Side-chain swaps in a minibinder against a DUF305 protein

The surface this binder covers is a largely helical face of a DUF305 domain-containing protein from Actinomycetes. Small alanines and glycines lie among leucines there, with charged side chains around them. The binder is 93 residues long and rests mainly on its second and third helices. Nothing here has been made or tested, and all structures and binding effects are predictions.

Target sequence: MATEMLHTYMQDHHAGAAAGLDLFRRVAEHHDDPHVREVVSRIGDETVEDLKALEELMTLAGTSPSPLKDLPAKASEKLGQLKPNRRLADRSPLSDLVELEALTLAATGKKLGFRALLEIEDPRLPTPTLQNLFDRAEQHARDLEELRVKCADVLKKQ

Starting binder: VDLDDIDDIDDPELRELVREYRDLLEEADENPDLDQETVDEYSDAIQQLIPLVRATEDDPADFAAFLPLLAFFVRQYRFYLEAQRAARRRRRR

Backbone model:
């Protein structure tokens, strides 16, 4: 794969991970269920670690995060800070489900992104590091899907 | 999502992402060597995200949170197709 294509891909992955992290943080602070807050908070902390690991991989590949591509995530964080109680949407049981769907999709995106880097087999990128990141993203997606299913069960009883 | 209604999307960035997704679907159909499970994972995620992003258009904070997630999936799908084309050319040699 051409180096410029790899760099563009990694910069796009970083921007997506930054957006996902903002979403994890907002849900961990806001969600009504303390169990969901605890699980999402842990996944958010681990996502910070994943983002730092991605930045290290980018350095090994000879690139760095793009401030321009990261800009939408930074704007979302600042706009959210202007809202009282920093809710993603008006509170209803359906809003809780939509938030968990979005988090599950964010974790799925991390999984697919690390899988693609594994498949490229670029010698600059250490396979054990990528495998650990992929495995953790897969576990995050499973954990979030479990929360989403439990949230959907609550809506069925209403 | 109905891809025939792209011009009805008001936000220009969202409209361009949905156009790109339509192009990706056509390009994926042209490559018989793709892993269909991977293709389905991308298309399923994007199909779920488009209505979510549209539902947030009236809330700038929520729209700004969800639009980059959609952009991420669309761009990752583009990268996957490009990587698979490069791998296909190498196998022919």
């Amino acid at each position: 794969m051409a180096t410029e294509m790899l760099h563009t891909y990694m910069q796009d992955h970083h921007a997506g991970a930054a957006a996902g992290l903002d979403l994890f943080r907002r849900v961990a602070e806001h969600h009504d269920d303390p169990h969901v807050r605890e699980v999402v908070s842990r996944i958010g902390d681990e996502t910070v670690e994943d983002l730092k690991a991605l930045e290290e991989l980018m350095t090994l590949a000879g690139t760095s995060p793009s401030p321009l591509k990261d800009l939408p995530a930074k704007a979302s964080e600042k706009l959210g800070q202007l809202k009282p109680n920093r809710r993603l949407a008006d509170r209803s049981p359906l809003s809780d489900l939509v938030e968990l769907e979005a988090l599950t999709l964010a974790a799925t995106g991390k999984k697919l992104g690390f899988r693609a880097l594994l498949e490229i087999e670029d010698p600059r990128l250490p396979t054990p590091t990528l495998q650990n990141l992929f495995d953790r993203a897969e576990q995050h997606a499973r954990d979030l899907e479990e929360l989403r299913v439990k949230c959907a069960d609550v809506l069925k009883k209403q | 999502v109905d891809l025939d209604d792209i011009d009805d999307i008001d936000d220009p960035e969202l409209r361009e992402l949905v156009r790109e997704y339509r192009d990706l679907l056509e390009e994926a159909d042209e490559n018989p060597d793709l892993d269909q499970e991977t293709v389905d994972e991308y298309s399923d995620a994007i199909q779920q995200l488009i209505p979510l992003v549209r539902a947030t258009e009236d809330d700038p904070a929520d729209f700004a949170a969800f639009l980059p997630l959609l952009a991420f999936f669309v761009r990752q799908y583009r990268f996957y197709l490009e990587a698979q084309r490069a791998a296909r050319r190498r196998r022919r040699r």

Each trial alters the parent, meaning the best design so far, and is compared with it. Swap positions always refer to the binder.

Trial 1 swaps A to R at position 65, in the third helix, where alanine's backbone hydrogen-bonds to target S76. The swap is predicted to be neutral and is not kept. Arginine pairs with target D22 and contacts L23, but approaches the like-charged R26. Binder E41 and D62 also each lose a salt bridge, so gains and losses may cancel.

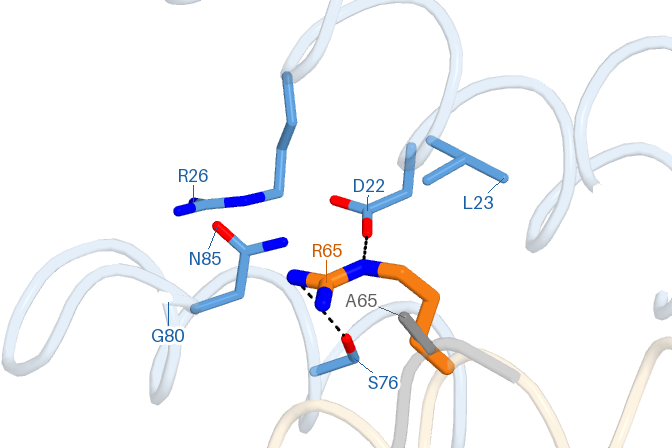
A to R at position 65 near target D22, L23 and R26, with the old side chain gray, the new one orange and target residues blue. These views use one predicted model apiece and draw its polar contacts as dashes; the text counts only contacts that most of the models share.

Trial 2 combines L to R at position 49, L to M at position 69 and F to M at position 79. The leucines touch target L105 and A106 respectively, while the phenylalanine meets target M1, M5, Y9 and I120. Computed binding drops sharply, and the parent stays. The variant cannot be placed reliably on the target. A charge in a nonpolar contact could be costly, but no single swap can be blamed.

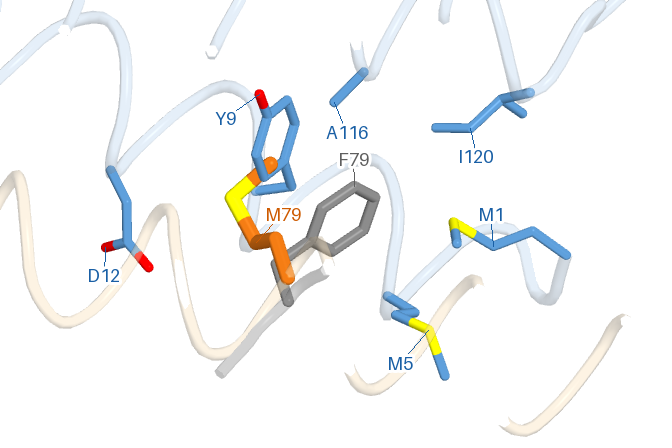
F to M at position 79, overlaid on the parent's pose near target M1, M5, Y9 and I120.

Trial 3 swaps R to K at position 75, where arginine lies against target D12. Computed binding is essentially unchanged, so arginine remains. Lysine touches the same aspartate, suggesting that either long, positive side chain suits the spot.

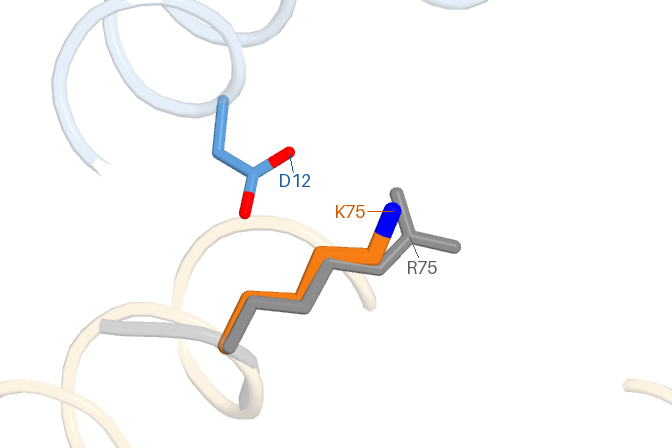
R to K at position 75, beside target D12.

Trial 4 makes three swaps in the third helix: D to Y at position 62, F to W at position 72 and Y to W at position 80. D62 pairs with target R26 and touches L88, F72 rests on target H13, G16 and G109, and Y80 grazes target E119. The set is predicted to stabilize the complex and becomes the parent.

W72 keeps the old ring's contacts, reaches target K110 and hydrogen-bonds to the backbone of target D12. W80 hydrogen-bonds to target E119, while Y62 only brushes target S95 and E99. Binder D59 and A65 lose their polar links to the target. Tryptophan's broad ring and hydrogen-bond donor may explain the gain, though credit belongs to the whole set.

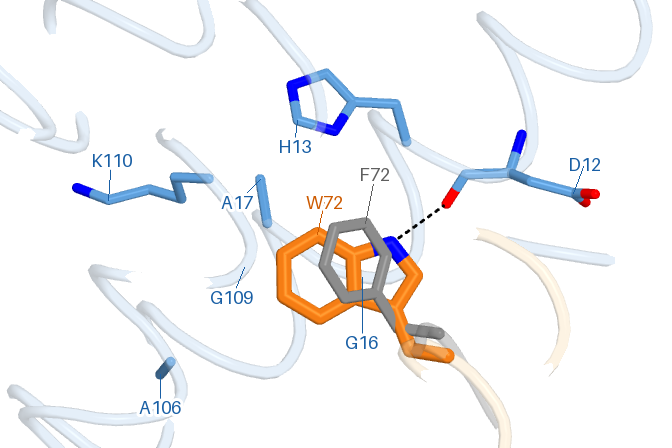
F to W at position 72, among target D12, H13, G16, G109 and K110.

Trial 5 swaps R to H at position 91, near the binder's end, where arginine makes no lasting contact with the target. The predicted effect is neutral, and the parent stands. Histidine finds no steady partner either, which probably explains the indifference.

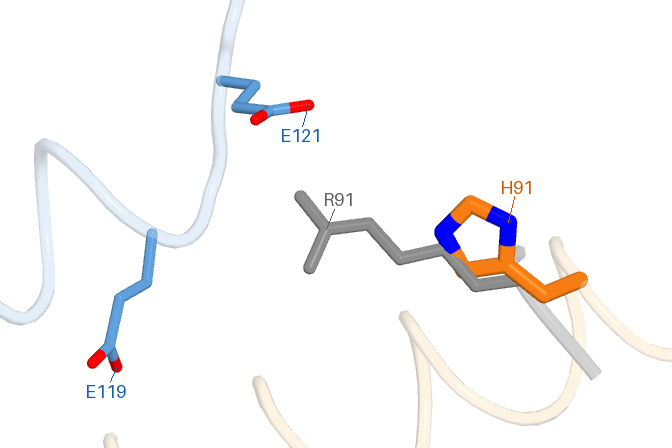
R to H at position 91, with target E119 and E121.

Trial 6 swaps E to F at position 41, in the second helix. The glutamate forms a salt bridge with target K111 and leans on L112. This swap is predicted to destabilize the complex severely and is dropped. No dependable bound arrangement emerges. The likely cause is that a bulky, uncharged ring cannot replace an acid beside the target's positive K111 and R115.

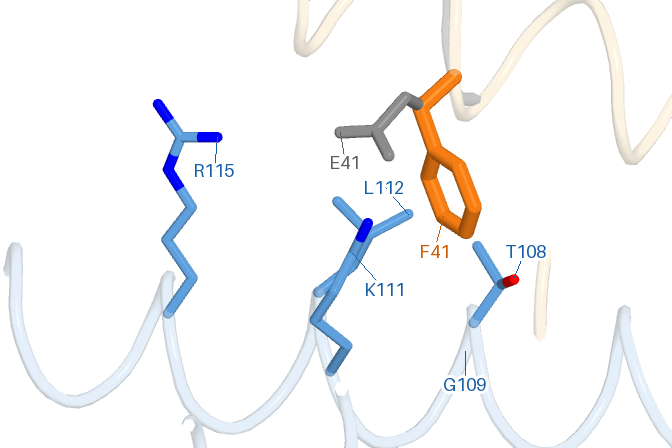
E to F at position 41, overlaid on the parent's pose near target K111, L112 and R115.

Trial 7 brings Q to Y at position 76, F to Y at position 79 and R to L at position 90. Q76 hydrogen-bonds to target Y9 and the G109 backbone, F79 sits among target M1, M5, Y9 and I120, and R90 skims target M1 and I120. Computed binding goes down, and the set is discarded.

Y76 now hydrogen-bonds to target H13, Y79 shifts to bond with target D12, and L90 has no steady contact. Y62 also gains a bond to target S95. The new bonds may not repay the lost ones and the lost nonpolar contacts, but the swaps cannot be judged separately.

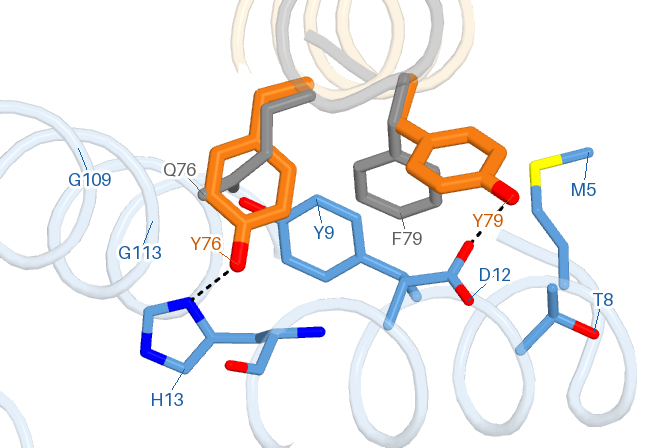
Q to Y at position 76 and F to Y at position 79, near target Y9, D12 and H13.

Trial 8 swaps F to L at position 73, whose ring presses on target L105, T108 and G109. The swap is predicted to be beneficial, and this design becomes the parent. Leucine itself only grazes target L105 and G109. However, binder L52 and L69 now reach target A102, and Q76 gains a hydrogen bond to target D12. The smaller side chain may let its neighbors settle closer.

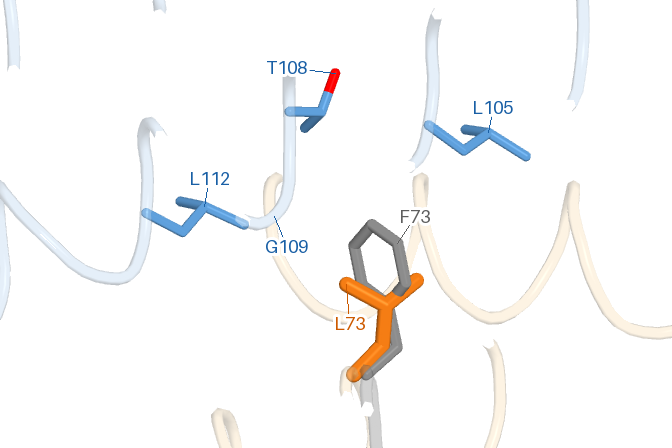
F to L at position 73, facing target L105, T108, G109 and L112.

Trial 9 joins E to N at position 13, L to F at position 69 and Q to M at position 76. E13, in the first helix, brushes target K74. L69 covers target A102 and A106, and Q76 hydrogen-bonds to target Y9 and D12. The combination is predicted to be strongly deleterious and is set aside.

N13 has no steady partner, F69 trades target A102 for L105, and M76 touches target Y9 and G109 without hydrogen bonds. Binder L52, Y62 and W72 also lose interactions. Crowding at 69 and lost polarity at 76 are both plausible causes.

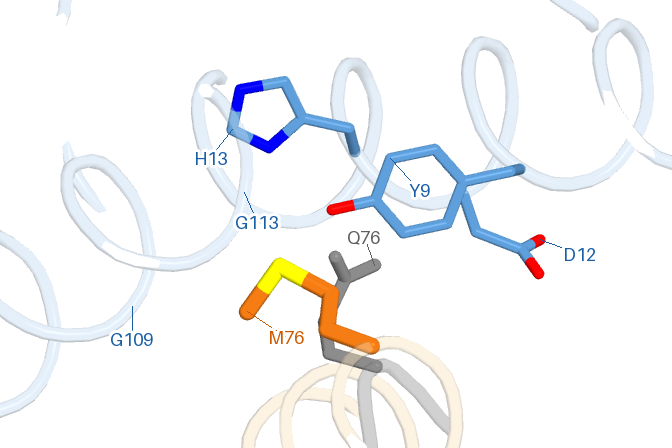
Q to M at position 76, near target Y9, D12 and G109.

Trial 10 swaps E to I at position 82, where glutamate touches target M5. Computed binding holds about level, and the parent is retained. Isoleucine also touches M5, and binder A83 picks up target I120, but a more nonpolar contact here seems to add little.

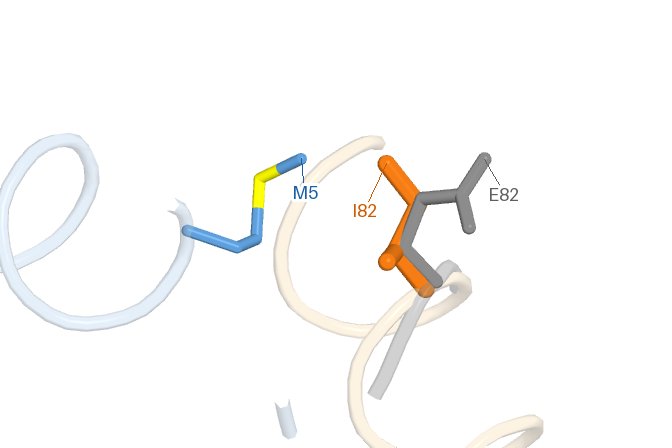
E to I at position 82, beside target M5.

Trial 11 combines A to G at position 61, F to A at position 79 and E to L at position 82. A61 skims target L79 and L82, F79 contacts target Y9 in this parent, and E82 meets target M5. Together they are predicted to be neutral and are not carried forward.

G61 and L82 make only glancing contacts, while A79 still reaches target Y9. Binder F66 gains target L23, Q76 exchanges its bond to target D12 for one to the G109 backbone, and binder D35 nears the like-charged target E119. The ring at 79 appears dispensable, at least in this combination.

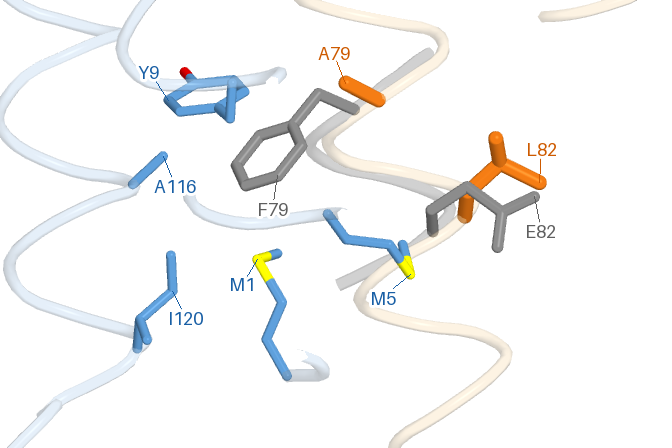
F to A at position 79 and E to L at position 82, near target M5 and Y9.

Trial 12 swaps E to Q at position 82, again altering the side chain against target M5. No clear change in binding is predicted, so glutamate stays. Glutamine keeps the contact, suggesting that the charge matters little.

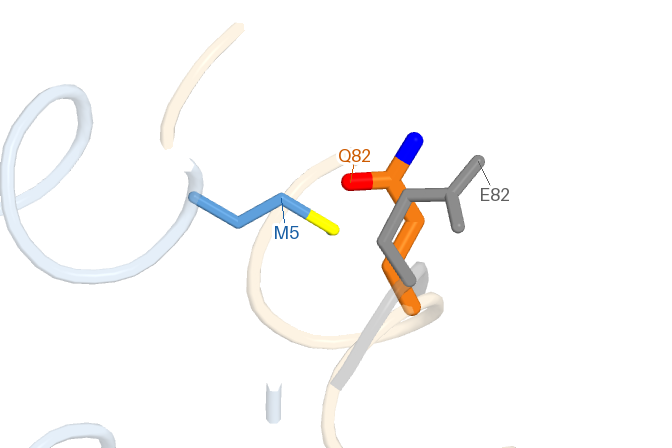
E to Q at position 82, beside target M5.

Trial 13 swaps L to Q at position 69, the leucine over target A102 and A106. Computed binding falls steeply, and leucine is kept. Glutamine only brushes target G16, A19, G20 and A106, and binder Q76 loses its bonds to target Y9 and D12. These small target residues offer no side-chain partner for an amide, so the patch probably needs a well-fitting nonpolar group.

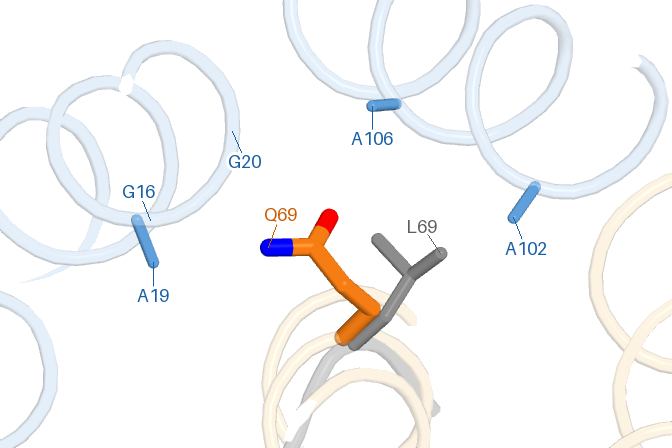
L to Q at position 69, among target G16, A19, G20, A102 and A106.

Trial 14 swaps Y to L at position 62. In the current parent, tyrosine lies against target E99 and hydrogen-bonds to it. The swap is predicted to destabilize the complex and is not adopted. Leucine makes no lasting contact, and binder L52 loses target A102. Tyrosine's reach and hydroxyl probably both help.

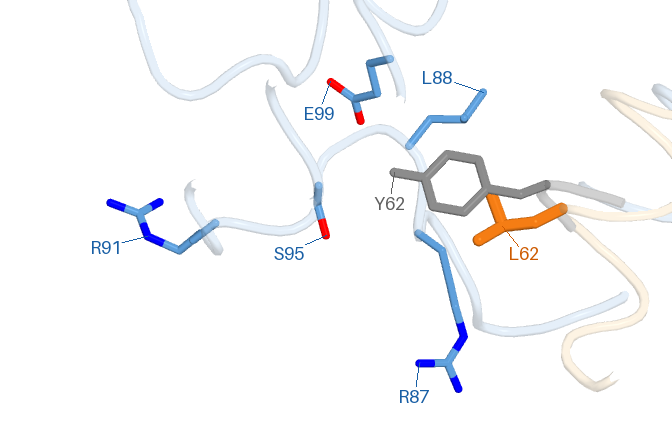
Y to L at position 62, near target S95 and E99.

Trial 15 swaps Q to N at position 76, shortening the amide that bonds to target Y9 and D12. The prediction is neutral, leaving the parent in place. Asparagine keeps the Y9 bond and adds one to the target G109 backbone, while binder W72 loses its bond to the D12 backbone. Either amide seems able to serve.

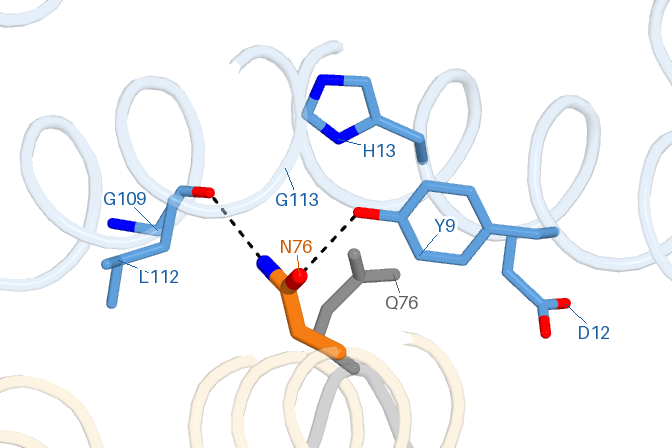
Q to N at position 76, near target Y9, D12 and G109.

The best design overall comes from trial 8, and its predicted binding is far better than that of the start. It carries Y62, W72 and W80 from trial 4, together with L73.

Final binder: VDLDDIDDIDDPELRELVREYRDLLEEADENPDLDQETVDEYSDAIQQLIPLVRATEDDPAYFAAFLPLLAWLVRQYRFWLEAQRAARRRRRR

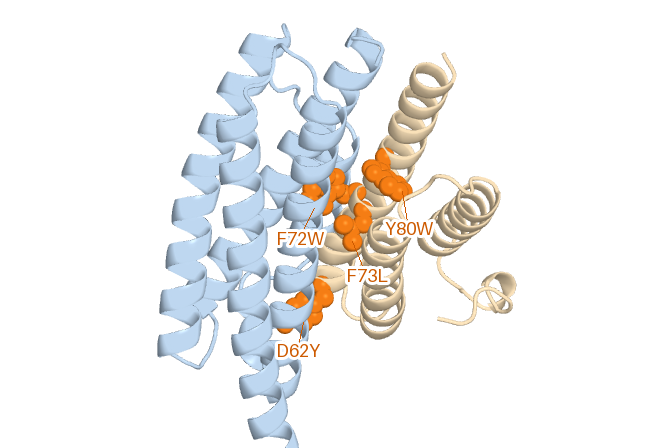
The final complex, with the target pale blue, the binder pale orange and side chains that differ from the start as orange spheres.

For this target, the predictions favor a nonpolar center with polar partners around it. Binder L49, L52, F66 and L69 cover the target's V98, A102, L105 and A106, and leucine does better than phenylalanine at 73. Around them, the favored residues are an acid at 41 for target K111 and R115, tyrosine at 62 for target E99, and an amide at 76 for target Y9. Tryptophans at 72, over target G16 and G109, and at 80, beside target E119, are supported only as part of a set.

Position 75 accepts arginine or lysine, and positions 82 and 91 tolerate the changes tried. The predictions argue against phenylalanine at 41, glutamine at 69 and leucine at 62. They also suggest caution with a charge at 49 or a non-amide at 76, although those appear only alongside other swaps.